Q: The target is the CheW protein from Methylobacillus: MARPRINLQAYQQGILERLQHVATDSGAADNARLGIHAGGQQYLVALRDIKEVLPVPEIHAVPLVQPWFLGMCNIRGNLYAVTDLARFLGSRHQPAVMTAESRLMLVHDDFDINAAFLIDSLAGLRSLGDFKPLEMVADGPSYITSRHEDDQHHLWEELNMALILEKQEFLQVAA

The starting minibinder is: MTRQEELERRLLEIVEENGGDHKRTARAVNDFLLEAFLAGDPPADIAFANFAMVSIILQLRRREQ

The predicted pose of the binder on its target:
């Protein structure tokens, strides 16, 4: 008795971003961000979206893939797909150059997606309360959800990791 | 049947075996792909199977909300 295959094409396309988070509210934790550097740019990521940040382990490269997809790695019994964040975002067009400051940023387990992102360096913990909000630019990527200025007048852009994980570009790694 | 096709077939069985529960499915998929990876399956086959399953897991998460 044959079982039907799950046909991904039979599902309606509609990365429906109606993720309805029922926030049980309220806290200083909602303002916590991780600051990162990637491709000469500064980004903020909600701390609740991050599992951990670690030095770059061995990455097993995959041929015939998009230039931003670095390959697979095993991190303590979890298989991760590794993306060059700066190259994916378009802030750098050249291959990554690994340095002692390079890190992998692992998304939180609650996504149920084992995704890791190469970053140039860790800038450290930040609170949104320490920033001056800036106006959004027109026609920016959907995953840039806010813009901020620090007390030294540097620009920081917030990345929504859930929106990145749902992008078709992220999911289609074959070249 | 290619190895990639074998992996994809097994992954679809894993989804059915877990009754659409996205957390159990994600764990079982990770365990299966990691075993294949450590056993020496080519990283390309593992990566393409992984991303095929990411879309399925995202859809399962939405259905459970």
């Amino acid at each position: 008795m044959a079982r039907p295959r799950i046909n991904l094409q039979a599902y309606q396309q509609g990365i429906l971003e109606r993720l309805q988070h029922v926030a049980t509210d309220s806290g200083a934790a909602d303002n916590a961000r991780l600051g990162i550097h990637a491709g000469g740019q500064q980004y903020l990521v909600a701390l609740r979206d991050i599992k951990e940040v670690l030095p770059v382990p061995e990455i097993h490269a995959v041929p015939l893939v998009q230039p931003w997809f670095l390959g697979m790695c095993n991190i303590r019994g979890n298989l991760y797909a590794v993306t060059d964040l700066a190259r994916f975002l378009g802030s750098r067009h050249q291959p990554a150059v690994m340095t002692a400051e390079s890190r992998l940023m692992l998304v939180h387990d609650d996504f149920d997606i084992n995704a890791a992102f190469l970053i140039d360096s860790l800038a450290g913990l930040r609170s949104l309360g320490d920033f001056k909000p800036l106006e959004m630019v027109a026609d920016g990527p959907s995953y840039i959800t806010s813009r901020h200025e620090d007390d030294q007048h540097h620009l920081w852009e917030e990345l929504n990791m859930a929106l990145i994980l749902e992008k078709q570009e992220f999911l289609q790694v074959a070249a | 049947m290619t190895r990639q096709e074998e992996l994809e077939r097994r992954l679809l069985e894993i989804v059915e075996e877990n009754g659409g529960d996205h957390k159990r499915t994600a764990r079982a998929v990770n365990d299966f792909l990691l075993e294949a990876f450590l056993a020496g399956d080519p990283p390309a086959d593992i990566a393409f199977a992984n991303f095929a399953m990411v879309s399925i897991i995202l859809q399962l998460r939405r259905r459970e909300q």

A: Every structure and effect on binding discussed here is computed by a structure prediction model, not measured.

Q: What does I56K do in the binder's third helix?

A: Predicted binding is about unchanged, so the starting design remains the incumbent. Neither Ile56 nor Lys56 keeps a steady contact with the target, which probably explains why a charge is tolerated here.

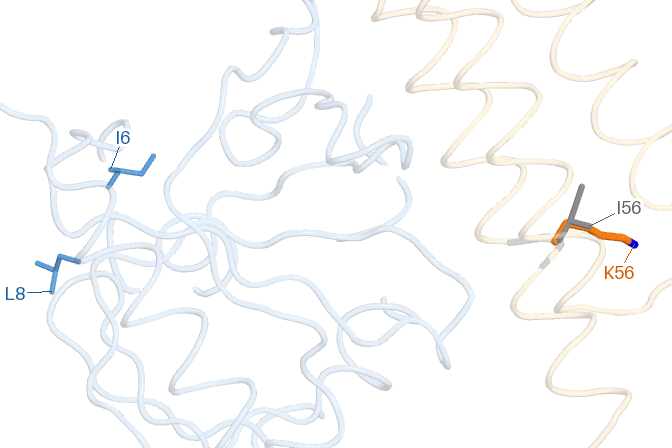
I56K with target Ile6 and Leu8; close-ups show the old side chain in gray, the new in orange and target residues in blue. Throughout, dashed lines are the polar contacts of just the one model drawn; the text goes by what most predictions agree on, which may be fewer bonds.

Q: And S55R, next door?

A: This candidate is predicted to bind better and becomes the incumbent. Ser55 only grazes target Leu171, whereas Arg55 lies against it and hydrogen bonds to target Gln168. Arginine's long stem and polar tip seem to suit that mixed surface, although binder His22 and Ile57 lose some packing.

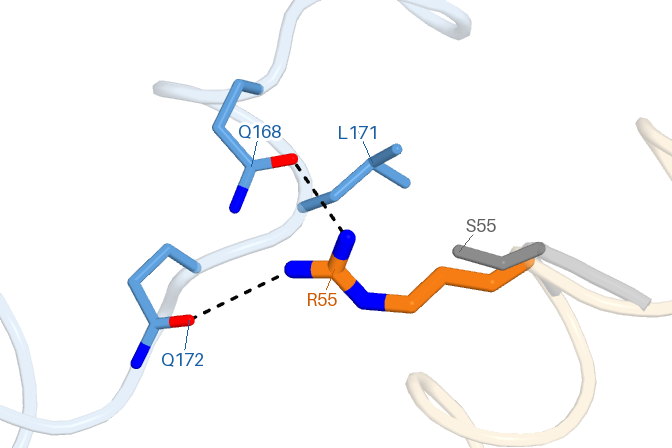
S55R with target Gln168, Leu171 and Gln172.

Q: How does L33N/R61K fare?

A: It scores far below the incumbent, with no reliable placement on the target. Binder Leu33, in the second helix, hardly reaches target Leu79. Arg61, near the end of the third, hydrogen bonds to the backbone of target Asp110, rests on Phe111 and forms a salt bridge with Asp112. Lysine keeps the charge but may not reproduce that network, though either substitution could be responsible.

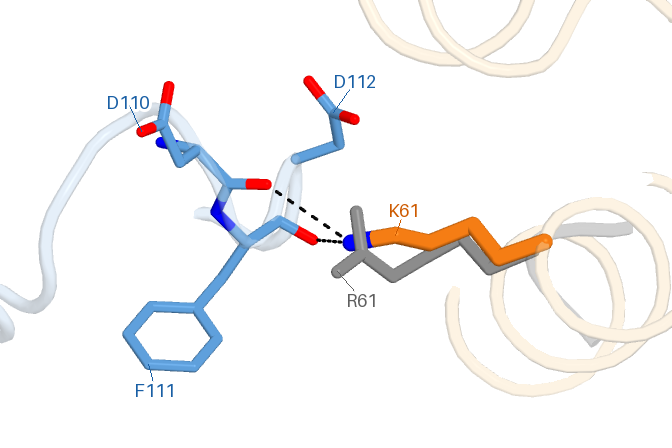
R61K with target Asp110, Phe111 and Asp112.

Q: What about N30Q/F51G?

A: The modelled interaction gets much weaker. Binder Asn30, in the second helix, hydrogen bonds to target Asn114 and the backbone of Gly77 and Leu79; the longer glutamine bonds to the Asp112 backbone instead. Binder Phe51 fills a hydrophobic patch of target Phe69, Ala81, Phe170, Leu171 and Val173, which glycine leaves empty. Both losses plausibly contribute.

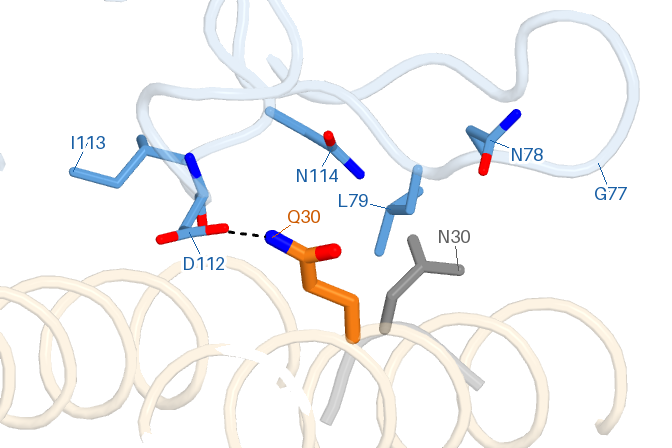
N30Q with target Gly77, Leu79, Asp112 and Asn114.

Q: What happens with N30Y/I57E?

A: It is expected to hurt badly, and the prediction finds no convincing complex. A tyrosine ring may be too bulky for the site where binder Asn30 bonds to the target backbone. Binder Ile57 only brushes target Asp112 and Ile113, but glutamate there could be repelled by the aspartate. The effects cannot be separated.

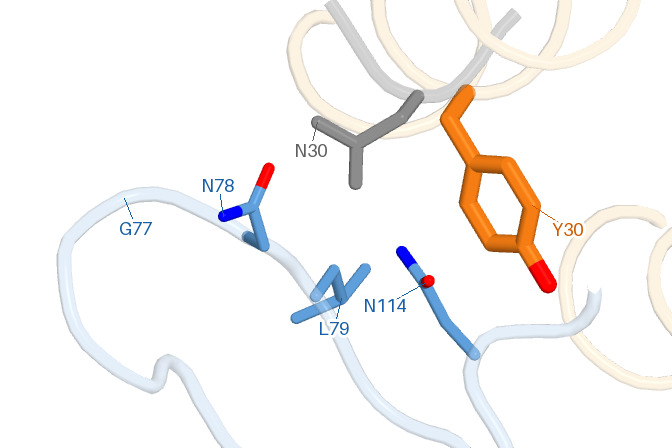
N30Y with target Gly77, Asn78, Leu79 and Asn114.

Q: Where does R55A rank?

A: Far below the incumbent. Alanine gives up the hydrogen bond to target Gln168 and the packing on Leu171, and binder Pro43 loses its contact with target His60. This supports a role for arginine's reach, although the contacts do not fully explain so large a drop, since the original serine also touches little.

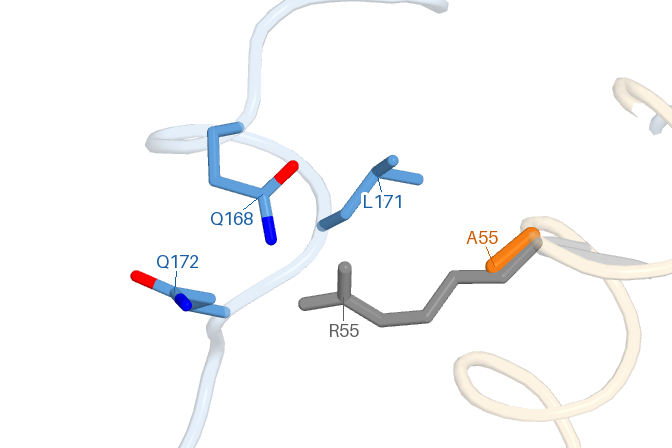
R55A with target Gln168, Leu171 and Gln172.

Q: What is the outcome for N30R/R61M?

A: The candidate is predicted to bind much worse, and its position on the target is uncertain. Methionine cannot supply binder Arg61's salt bridge to target Asp112, and arginine is much longer than the Asn30 that reaches target Gly77 and Leu79. Two polar anchors are probably disturbed together.

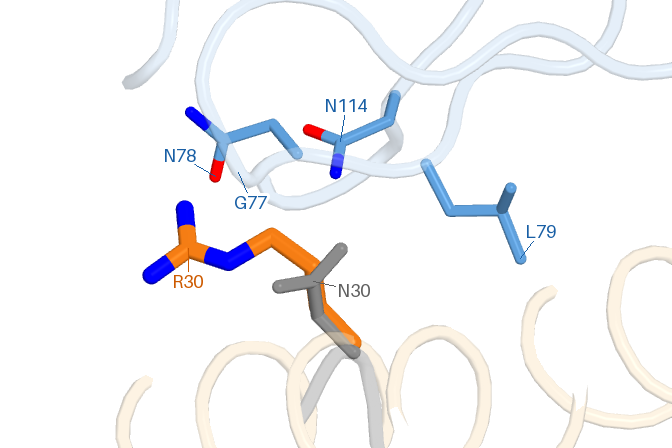
N30R laid onto the earlier design's pose, with target Gly77, Asn78, Leu79 and Asn114.

Q: How about F51I/L58Y?

A: The modelled interaction is far weaker, with no dependable binding arrangement. Isoleucine is hydrophobic but may not cover the target patch around Phe69 and Phe170 as the ring of binder Phe51 does. Tyrosine could crowd the spot where binder Leu58 meets target Ile113, Glu166 and Leu171. Neither is tested alone.

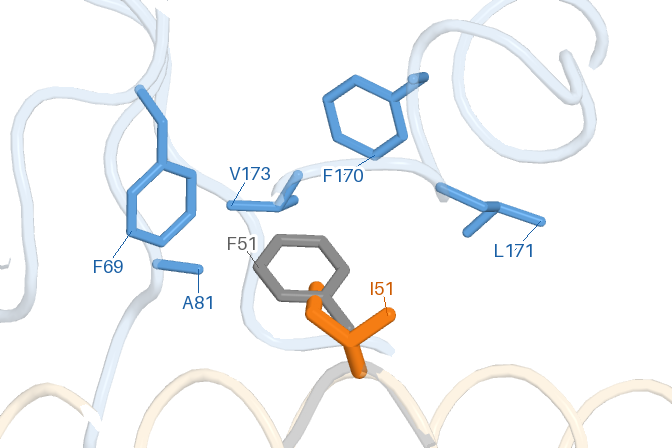
F51I with target Phe69, Ala81, Phe170, Leu171 and Val173.

Q: What does R27Q/N30R do in the second helix?

A: It scores below the incumbent. Binder Gln27 lacks Arg27's hydrogen bond to target Asn78. Arg30 lies against target Asn114 and bonds to the Asp112 backbone, abandoning Gly77 and Leu79. Binder Arg61 also loses its bond to target Asp110 and its salt bridge, so the disturbance appears to spread beyond the substituted sites.

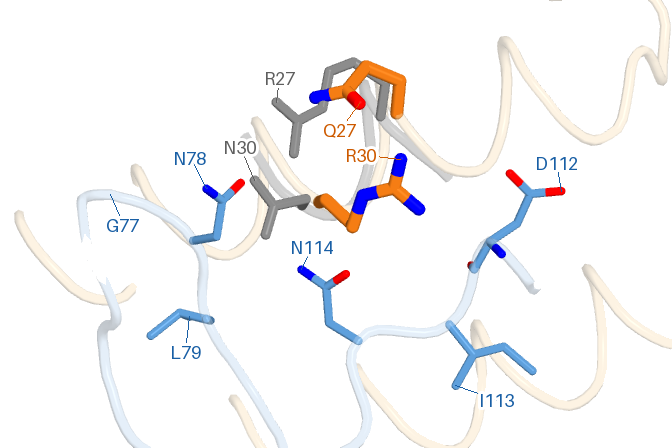
R27Q/N30R with target Gly77, Asn78, Leu79, Asp112 and Asn114.

Q: And A47Y, in the third helix?

A: This is expected to hurt severely, and no trustworthy complex emerges. Binder Ala47 sits close against target Phe69 and Met72. There is probably no room for a large ring without pushing the helix away.

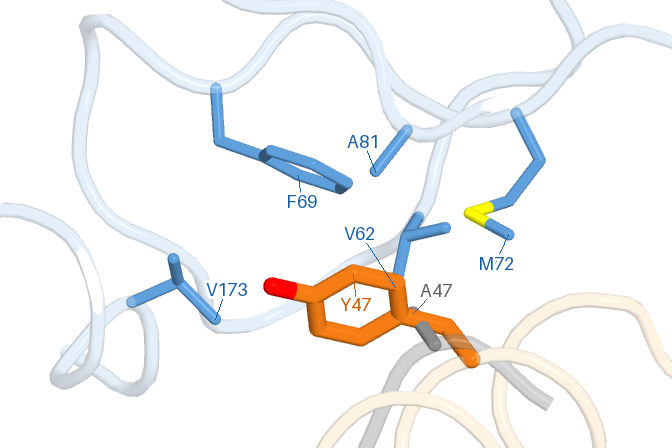
A47Y with target Val62, Phe69 and Met72.

Q: How does V54Q compare?

A: Predicted binding gets worse. Binder Val54 touches both Ile113 and Leu171 of the target, while glutamine keeps only Ile113. A polar amide with no hydrogen bond partner is likely a poor fit between these hydrophobic side chains.

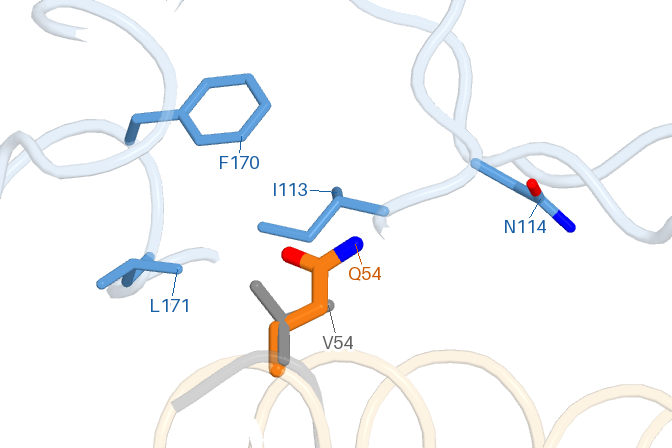
V54Q with target Ile113 and Leu171.

Q: What comes of R61V?

A: The modelled interaction becomes much weaker. Valine scarcely reaches target Asp112, and the salt bridge, the bond to the Asp110 backbone and the packing on Phe111 all disappear. As a lone substitution, it gives direct evidence that binder Arg61 matters, probably through both length and charged tip.

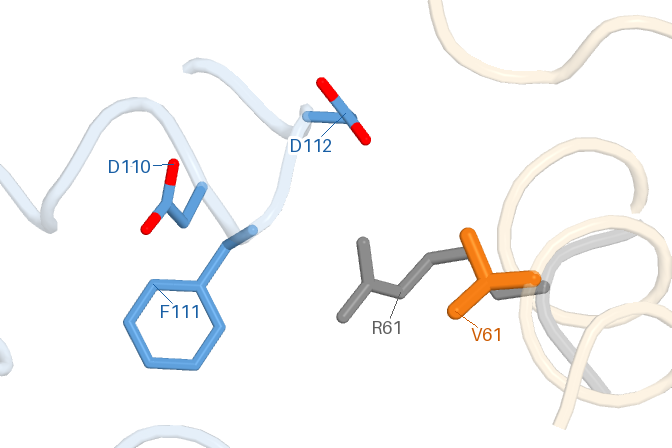
R61V with target Asp110, Phe111 and Asp112.

Q: What about N30R/F51W?

A: It scores far below the incumbent and has no well-defined placement. Tryptophan stays aromatic but may overfill binder Phe51's site by target Phe69 and Phe170. Arginine also replaces Asn30, the binder's link to the backbone of target Gly77 and Leu79, so tryptophan cannot be singled out.

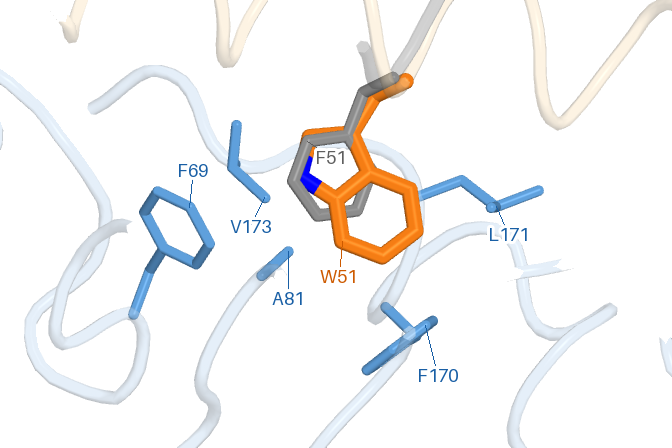
F51W with target Phe69, Ala81, Phe170, Leu171 and Val173.

Q: How does P43I do, near the start of the third helix?

A: It is predicted to bind better and takes over as the incumbent, keeping Arg55. Binder Pro43 touches only target His60, while isoleucine also reaches Val62 and Met72. The added hydrophobic contact seems to outweigh binder Leu34 slipping off target Asn74.

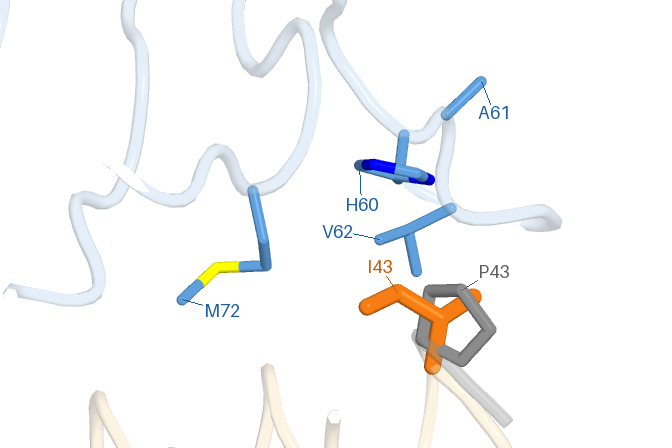
P43I with target His60, Val62 and Met72.

Q: And R55P?

A: Binding is predicted to be much worse, with no credible docking. In the incumbent, binder Arg55 lies against target Leu171 and hydrogen bonds to its backbone. Proline cannot offer that bond and, in the middle of a helix, may also distort the binder.

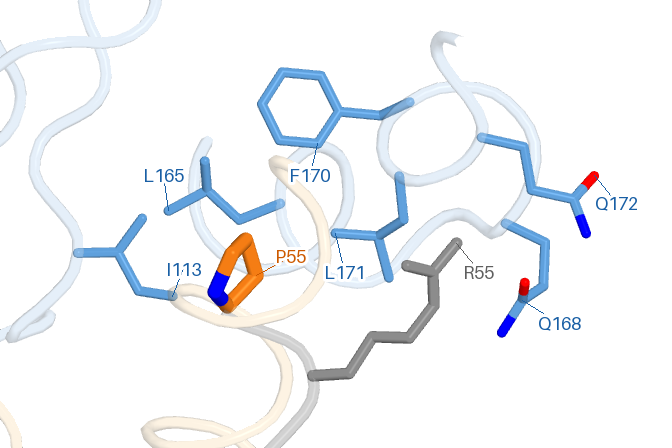
R55P laid onto the earlier design's pose, with target Gln168, Phe170, Leu171 and Gln172.

Q: What is the effect of A44R/N50W?

A: The modelled interaction gets stronger, and both substitutions join the incumbent. Binder Ala44 barely meets the target, but arginine runs along Val62 and Pro63 and hydrogen bonds to the backbone of Pro63 and Leu64. Binder Asn50 touches only target Met72, whereas tryptophan also covers Ala81, Ile113, Asn114, Ala115 and Phe170, apparently filling a largely hydrophobic hollow. Binder Leu34 regains target Asn74, while binder Ile43, Phe48 and Phe51 give up some packing. How the benefit divides between the substitutions is unknown.

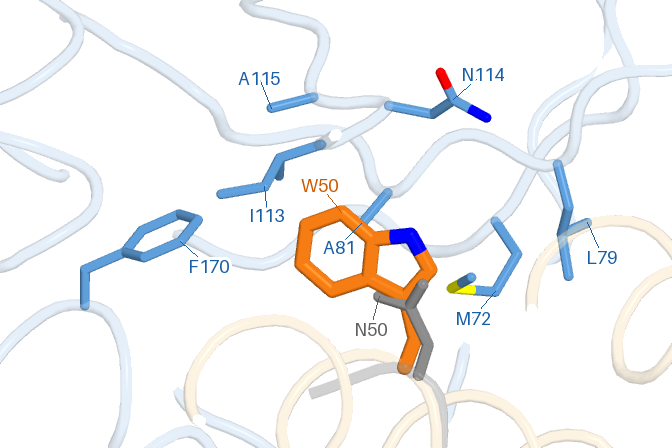
N50W with target Met72, Ala81, Ile113, Asn114, Ala115 and Phe170.

Q: How does L34N/F51Q turn out?

A: It scores below the incumbent. Binder Leu34 rests on target Asn74 and Gly77, and asparagine hydrogen bonds to them instead. Binder Gln51 bonds to the backbone of target Leu171 and Val173 but loses phenylalanine's contact with Phe69 and Phe170. Binder Asn30 also drops its bond to target Gly77. The new hydrogen bonds apparently do not repay these losses, though neither substitution is isolated.

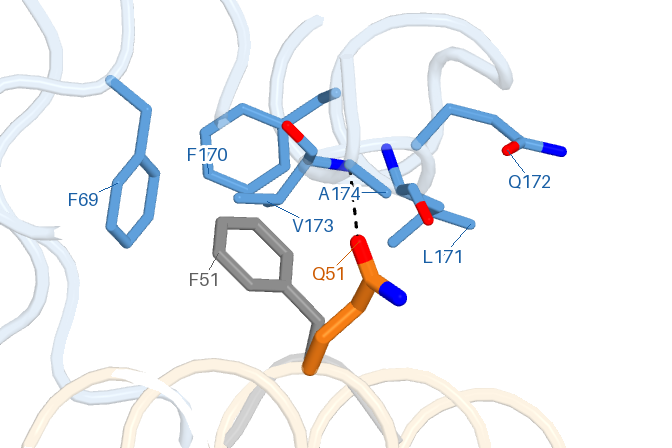
F51Q with target Phe69, Phe170, Leu171, Gln172 and Val173.

Q: Which design is best overall?

A: The one carrying P43I/A44R/N50W/S55R, which is predicted to bind far better than the start and has a confidently modelled interface: MTRQEELERRLLEIVEENGGDHKRTARAVNDFLLEAFLAGDPIRDIAFAWFAMVRIILQLRRREQ

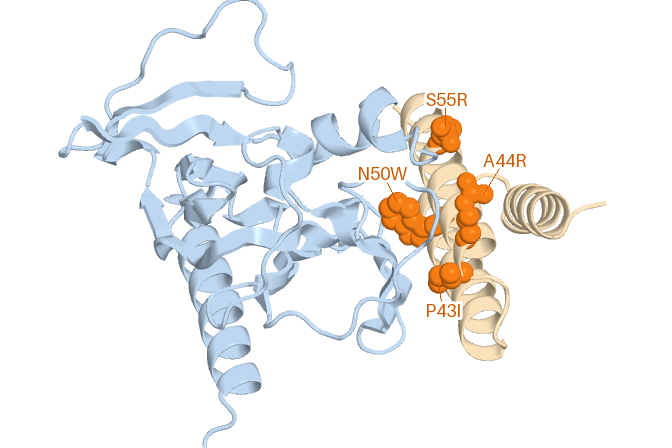
The final complex, with the target pale blue, the binder pale orange and side chains that differ from the start as orange spheres.

Q: What does this target want from a binder?

A: The predictions favor a third helix that covers the target's hydrophobic surface with well-matched side chains: isoleucine at binder position 43, small alanine at 47, tryptophan at 50, phenylalanine at 51, valine at 54 and leucine at 58. Around that core, they favor arginines at 44, 55 and 61, reaching the target's Pro63 backbone, Leu171 and Asp112 respectively. On the second helix, they favor keeping Asn30 for its bonds to the target backbone, with Leu34 packed nearby. The evidence for binder positions 30, 34, 44, 50, 51 and 58 comes only from paired substitutions, so it is less certain.

Binder position 56 tolerates lysine, but the predictions argue against bulk at 47, a polar side chain at 54, alanine or proline at 55, and giving up Asn30, Phe51 or Arg61.